Nanobody replacements against a bacterial DUF3597 domain-containing protein

Target sequence: MGILSTIFSKIFPSSHPTQNDAANTTAPASDTGVVAGQVTPLVDVEAILNDMAAKNPQKLNWQTSIVDLMKLLDLDSSLAARKELATELLYQGDTNDSAAMNIWLHKQVMAKLAENGGKVPDALKN

Starting nanobody, numbered sequentially along the chain: QVQLVESGGGLVQAGGSLRLSCAASGFTFSTADFYWYRQAPGKEREWVAAIYSSGSTTEYADSVKGRFTISRDNAKNTVYLQMNSLKPEDTAVYYCYVIASGDYWGQGTQVTVSA

Structure prediction before any mutation:
């Protein structure tokens, strides 16, 4: 299980469909009139993460810090773990530039949450 | 408005020590991640150290591990870089950098290490 999948499992409920579930949905047949659209309720990622932050005794800034986001989710937030996540997400930058890598990782994780049915603030996806 | 003001740079002999300070204002200091960068003449800016909001998590570039220590004082809204066993190759302009509602740089402070 990759680091990104673990992040999803900590935020999304276990019944939440993934992109692979959407691939099982067939296009409507033209002569049967079968329409098989699957509408998944958006998961309010901001509300979930804010609730976790309110219960955490340490003030963790998940909105701007990939390190704090990973700590909030009870994940290994070490440099080694963040480099592994960077590899999973196909980061092409300098992994020895910690701030540049961290900014990119945070944006990519938020974008991936949004792509998989998460409602995230627009500022965080860009 | 976000401001970062570095100080503490100067001229020092090889083997000596300097302590840089970065005074921060205009944002919530205690939840921000801070970084030190440096840029030597004719070279690209390079990352030196990071300190995360908890203050207990720090990271260093390999070239400075064991010689430099980053720290923060949330009561004074200040980040420090203690530089020991300085070498001529440490000569650079040192910049404080923060990620808050955007990314912000200080003006830099010159460190010159003579042989």
């Amino acid at each position: 299980m990759g680091i990104l999948s673990t992040i999803f499992s900590k935020i999304f409920p276990s019944s939440h469909p993934t992109q692979n579930d959407a691939a099982n949905t067939t296009a409507p047949a033209s002569d049967t009139g079968v329409v098989a659209g699957q509408v998944t309720p958006l998961v309010d990622v901001e509300a979930i993460l804010n609730d976790m932050a309110a219960k955490n005794p340490q003030k963790l800034n998940w909105q701007t810090s990939i390190v704090d986001l990973m700590k909030l989710l009870d994940l290994d937030s070490s440099l080694a773990a963040r480099k592994e996540l960077a590899t999973e997400l196909l980061y092409q930058g300098d992994t020895n530039d910690s701030a540049a890598m961290n900014i990119w990782l945070h944006k990519q994780v938020m974008a991936k949450l949004a792509e998989n049915g998460g409602k995230v603030p627009d500022a965080l996806k860009n | 408005q976000v401001q970062l003001v570095e100080s503490g740079g100067g001229l020092v002999q090889a083997g000596g020590s300097l302590r840089l300070s970065c005074a921060a204002s205009g944002f919530t200091f205690s939840t921000a991640d801070f970084y030190w960068y440096r840029q030597a003449p004719g070279k690209e800016r390079e990352w030196v150290a990071a300190i995360y909001s908890s203050g207990s998590t720090t990271e260093y570039a390999d070239s400075v591990k064991g010689r430099f220590t980053i720290s923060r004082d949330n009561a004074k809204n200040t980040v420090y870089l203690q530089m020991n066993s300085l070498k001529p190759e440490d000569t650079a302009v040192y910049y404080c950098y923060v990620i808050a509602s955007g990314d912000y740089w200080g003006q830099g402070t010159q460190v010159t290490v003579s042989a």

All structures and binding effects described here are inferred by computation, not measured.

Trial 1. Here's what Y35F+Y52D+Y97W is predicted to do to this binder: it lowers affinity sharply. In the parent sequence, binder Tyr35 and Tyr52 both hydrogen-bond to target Asn102, and Tyr97 rests against target Ala99 and Ile103. Phenylalanine lacks the hydroxyl, aspartate the ring, and tryptophan needs more room. Any of these could matter, but the variant cannot be placed reliably on the target.

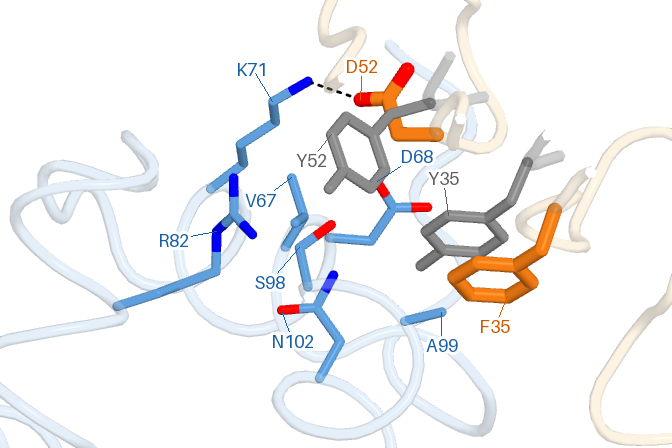
Y52D and Y35F near target Val67, Ser98 and Asn102, with old side chains gray, new ones orange and target residues blue. These views use one predicted model apiece and draw its polar contacts as dashes; the text follows the consensus of the predictions, so the two can differ.

Trial 2. The D33H+E59S variant is predicted to lose much of its affinity. Binder Asp33, in CDR1, hydrogen-bonds to target Ser65, while Glu59, in CDR2, forms a salt bridge with target Arg82. The variant's binding geometry is uncertain, but serine is uncharged and cannot recreate that bridge.

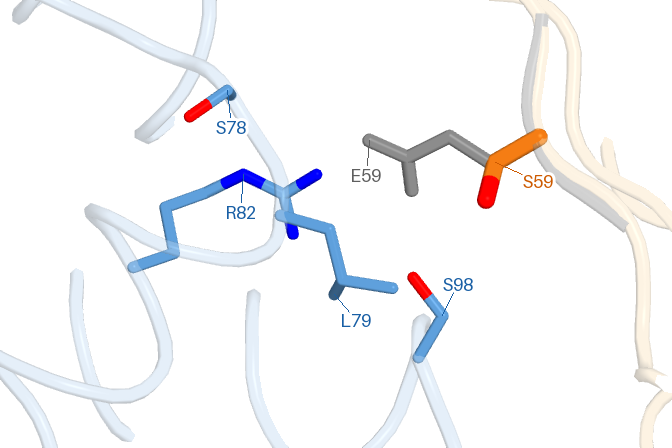
E59S, laid onto the parent's pose, near target Leu79, Arg82 and Ser98.

Trial 3. Modeling suggests that, upon S54A+T57S+S101D, the binder roughly retains its affinity. Binder Ser54 and Thr57 give up hydrogen bonds to target Lys71: Ala54 only grazes target Gln58, and Ser57 only grazes the lysine. Binder position 101 has no lasting contact either way. Those bonds seem dispensable, perhaps because water can take their place. The parent sequence stays.

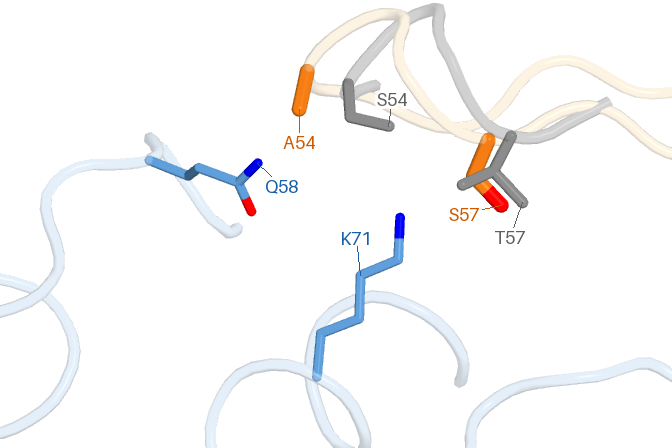
S54A and T57S near target Gln58 and Lys71.

Trial 4. If Y35W+S53Y+Y97N is introduced, binding is expected to weaken greatly. Larger rings replace binder Tyr35 and the small Ser53, which hydrogen-bonds to target Asp68, while Asn97 offers little surface for target Ile103. Crowding and lost nonpolar contact are plausible causes, though no dependable complex emerges to confirm either.

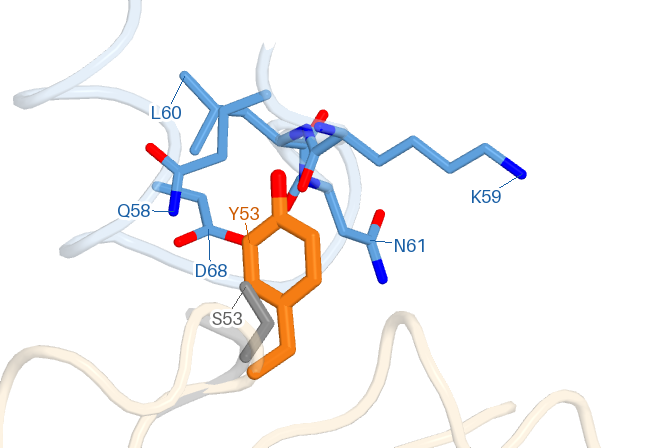
S53Y, laid onto the parent's pose, near target Lys59, Asn61 and Asp68.

Trial 5. Here's what Y52A+E59T+A100T does in the model: it lowers affinity. The binder loses the ring that lies against target Val67 and the charge that pairs with target Arg82, which may explain the decline. Binder Ala100 only brushes target Thr64, and the new side chains cannot be located with confidence.

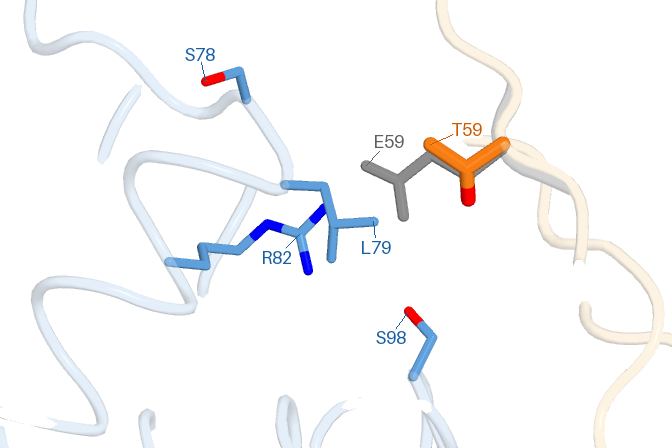
E59T, laid onto the parent's pose, near target Leu79, Arg82 and Ser98.

Trial 6. The A32Q+I99Y+G102S variant gains predicted affinity and becomes the parent sequence. In CDR3, binder Tyr99 keeps isoleucine's contact with target Ile103 and also reaches target Lys107, whose long carbon chain suits an aromatic ring. Binder Gln32 begins to brush target Asn61 and Thr64, while Ser102 makes no steady contact. The added reach may outweigh small losses elsewhere, including binder Tyr52's hydrogen bond to target Ser98.

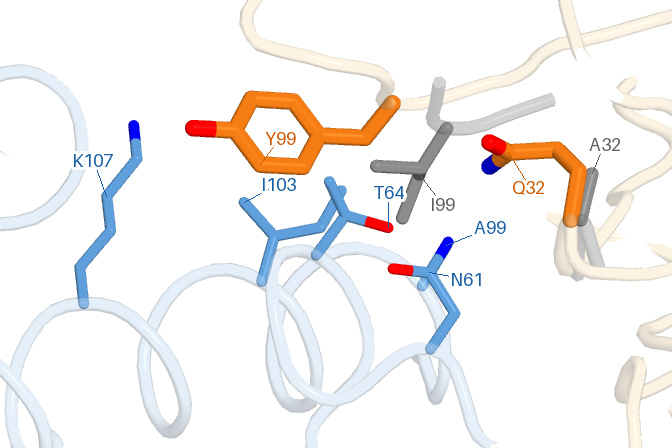
I99Y and A32Q near target Asn61, Thr64, Ile103 and Lys107.

Trial 7. Modeling suggests that, upon T31Y+S53R+Y97I, the binder loses a great deal of affinity. Binder Thr31 sits against target Lys59, and Tyr97 against target Ile103. Arginine at binder position 53 might seem a good partner for target Asp68, but no trustworthy pose results. As in trial 4, bulk at position 53 coincides with the loss of Tyr97, so their effects cannot be separated.

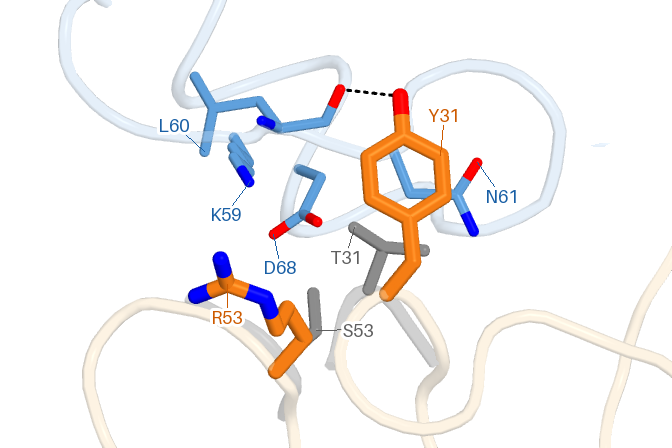
T31Y and S53R near target Lys59, Asn61 and Asp68.

Trial 8. If T31I+G55D+S101G is introduced, binding is expected to improve, and the variant becomes the parent sequence. Binder Ile31 preserves the contact with target Lys59 and the backbone hydrogen bond to target Asn61, and now also nestles against that asparagine. Where glycine had no partner, binder Asp55 forms a salt bridge with target Lys71. Binder position 101 still only skims target Thr64, which Tyr99 now contacts too. Better packing and charge pairing may both contribute.

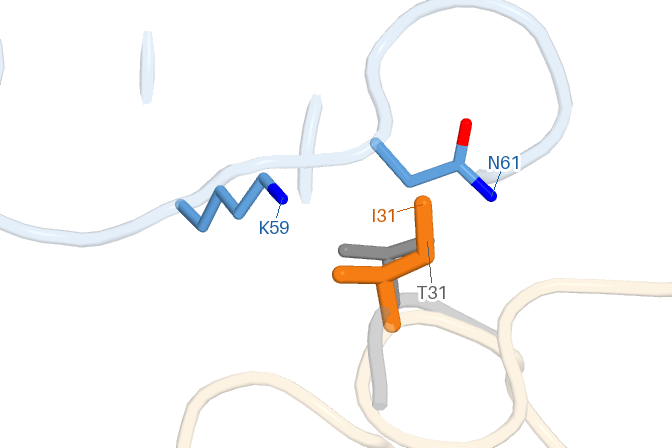
T31I near target Lys59 and Asn61.

Trial 9. Here's the computed effect of D33M+D55Q+Y99D: it lowers affinity steeply. The binder gives up Asp33's hydrogen bond to target Ser65, the charge facing target Lys71, and the ring spanning target Thr64, Ile103 and Lys107. Aspartate is probably a poor match for that largely nonpolar patch, although the variant's placement is unresolved.

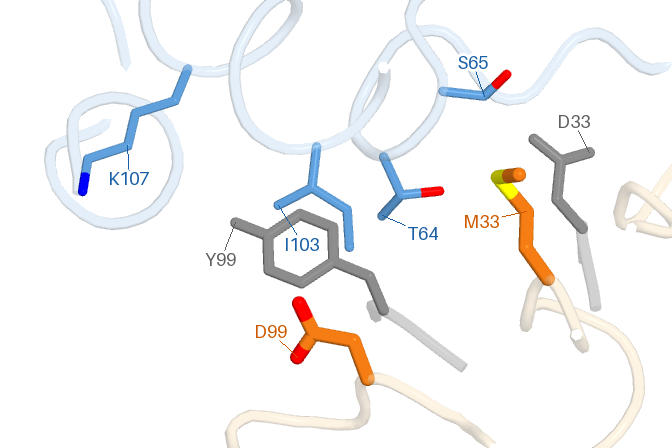
Y99D and D33M near target Thr64, Ser65, Ile103 and Lys107.

Trial 10. The D33N+Y35R+Y52W variant suffers a large predicted loss of affinity. Asparagine at binder position 33 would ease the apparent repulsion from target Asp68, but both binder tyrosines that hydrogen-bond to target Asn102 change with it. Arginine brings charge beside target Ala99, and tryptophan brings bulk beside target Val67. With no reliable pose, these remain possible explanations only.

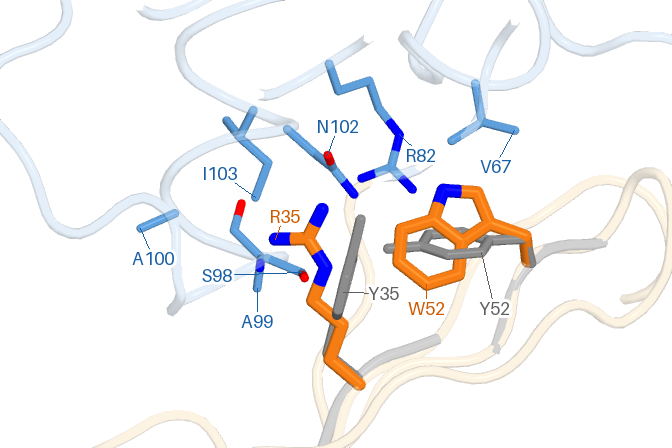
Y52W and Y35R, laid onto the parent's pose, near target Val67, Ala99 and Asn102.

Trial 11. Modeling suggests that, upon F34M+S53A, the binder gains affinity, so this variant becomes the parent sequence. Neither new residue holds a contact with the target, and Ala53 forfeits serine's hydrogen bond to target Asp68. However, binder Gln32 now hydrogen-bonds to target Asn61 and Thr64. The benefit may be indirect, through a slight resettling of CDR1.

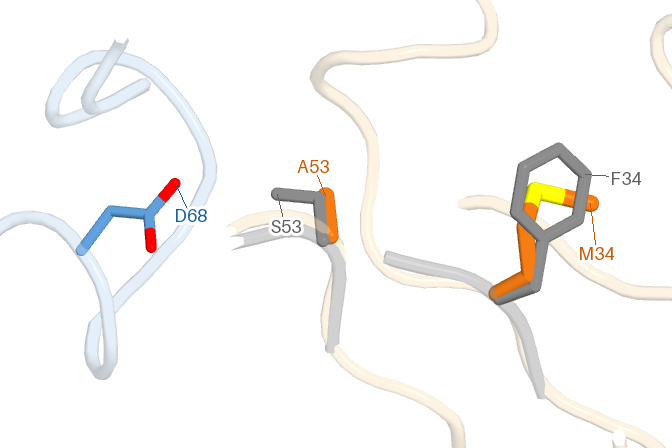
S53A and F34M, with target Asp68.

Trial 12. If D33G+S54V+Y99N is introduced, binding is expected to weaken severely. By now binder Ser54 hydrogen-bonds to target Asp68 and Lys71, which valine's side chain cannot do. Alanine was tolerated there in trial 3, so valine's branching or the removal of binder Asp33 and Tyr99 may matter more. The new contacts are undetermined.

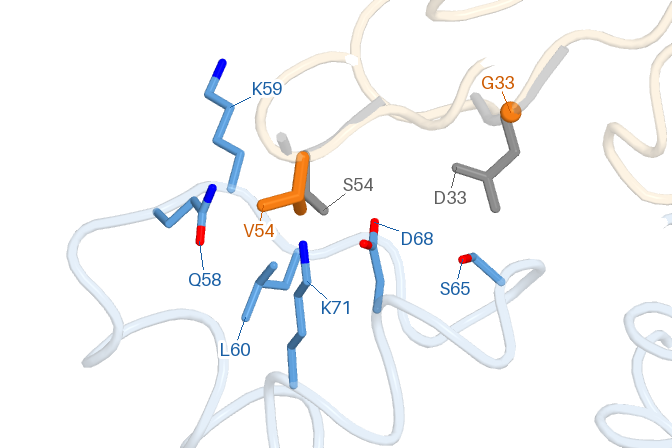
S54V and D33G, laid onto the parent's pose, near target Gln58, Ser65, Asp68 and Lys71.

Trial 13. Here's what D33Y+Y97R is predicted to do: it lowers affinity drastically. A large ring replaces the binder's compact partner for target Ser65, and a charged side chain replaces the ring against target Ile103. Both look like chemical mismatches, but the model settles on no convincing arrangement.

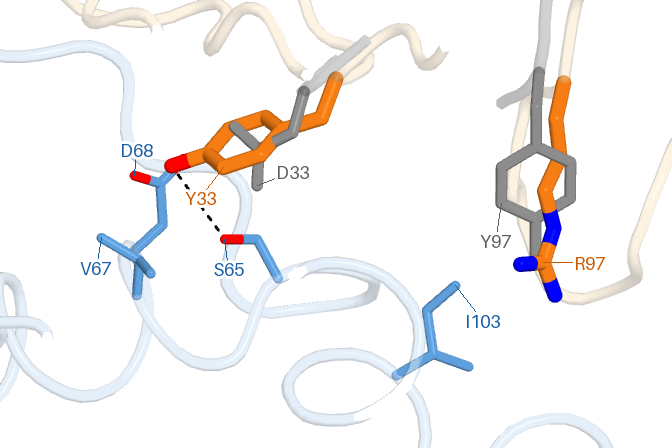
D33Y and Y97R near target Ser65, Asp68 and Ile103.

Trial 14. The Y52R+D55F variant loses much of its computed affinity. Binder Arg52 would put a charge beside nonpolar target Val67, and Phe55 cannot form a salt bridge with target Lys71. The pose is uncertain, but earlier parent sequences managed without that bridge, so its loss alone seems an unlikely explanation.

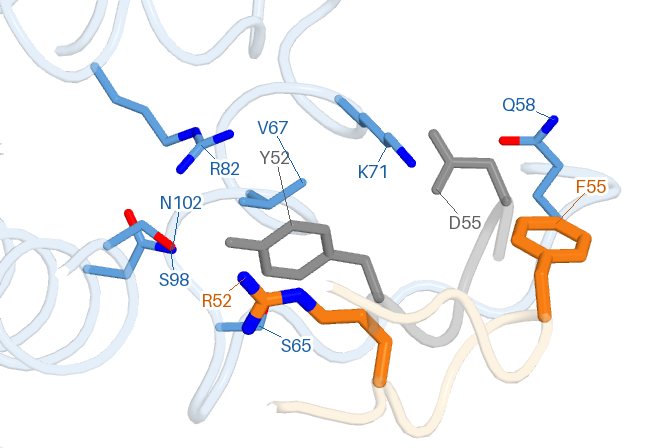
Y52R and D55F near target Val67, Lys71 and Asn102.

Trial 15. Modeling suggests that, upon Y35N+Y52L, the binder's affinity falls a long way. Binder Leu52 still lies against target Val67, but Asn35 scarcely reaches target Ala99, and both hydrogen bonds to target Asn102 disappear. Binder Glu59 also loses contact with target Leu79. Nonpolar contact at position 52 appears insufficient without the tyrosines' reach and hydroxyls.

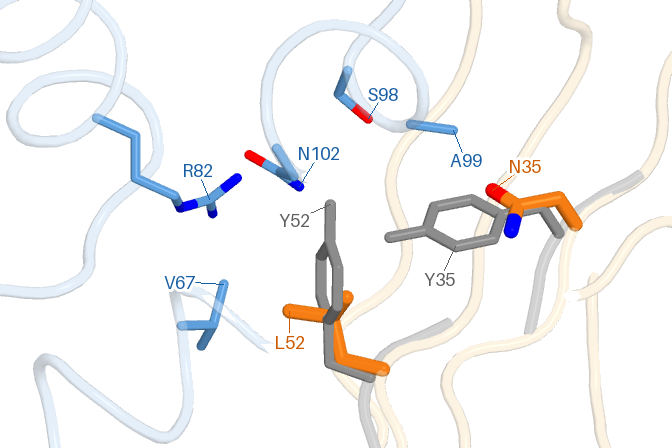
Y52L and Y35N near target Val67, Ala99 and Asn102.

The best design is the one from trial 11, carrying T31I+A32Q+F34M+S53A+G55D+I99Y+S101G+G102S. It has a confidently modeled interface and is predicted to bind far better than the starting nanobody.

Final sequence: QVQLVESGGGLVQAGGSLRLSCAASGFTFSIQDMYWYRQAPGKEREWVAAIYASDSTTEYADSVKGRFTISRDNAKNTVYLQMNSLKPEDTAVYYCYVYAGSDYWGQGTQVTVSA

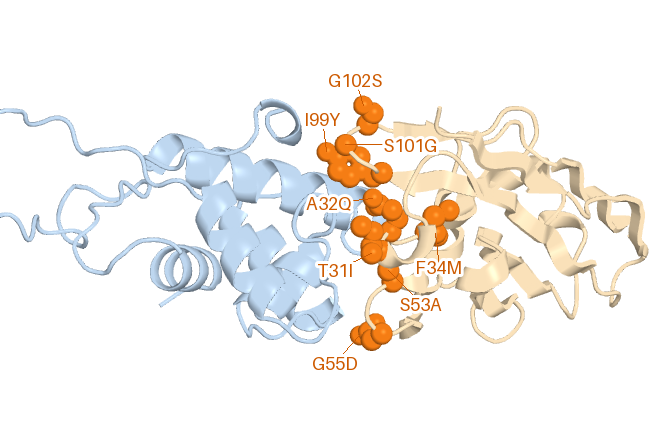
The final complex, with the target pale blue, the binder pale orange and side chains that differ from the start as orange spheres.

The predictions favor an aromatic center on the binder. Tyr35 and Tyr52 cover target Ala99 and Val67 while hydrogen-bonding to target Asn102, and Tyr97 and Tyr99 cover target Ile103. Framework Tyr37 and Trp47 add contact around target Ala99.

Around that center, they favor acidic binder residues at 55 and 59, facing target Lys71 and Arg82, and a small polar one at 54. Binder Ile31 supplies nonpolar surface for target Lys59, and Gln32 an amide for target Asn61 and Thr64. Binder Asp33 is worth keeping for target Ser65 despite the nearby like charge, since every variant without it fares far worse.

The predictions argue against replacing binder Tyr35, Tyr52, Tyr97 or Glu59, adding bulk at 53, or putting a short polar side chain at 99. Because replacements always come in combination, these are patterns across trials rather than isolated effects.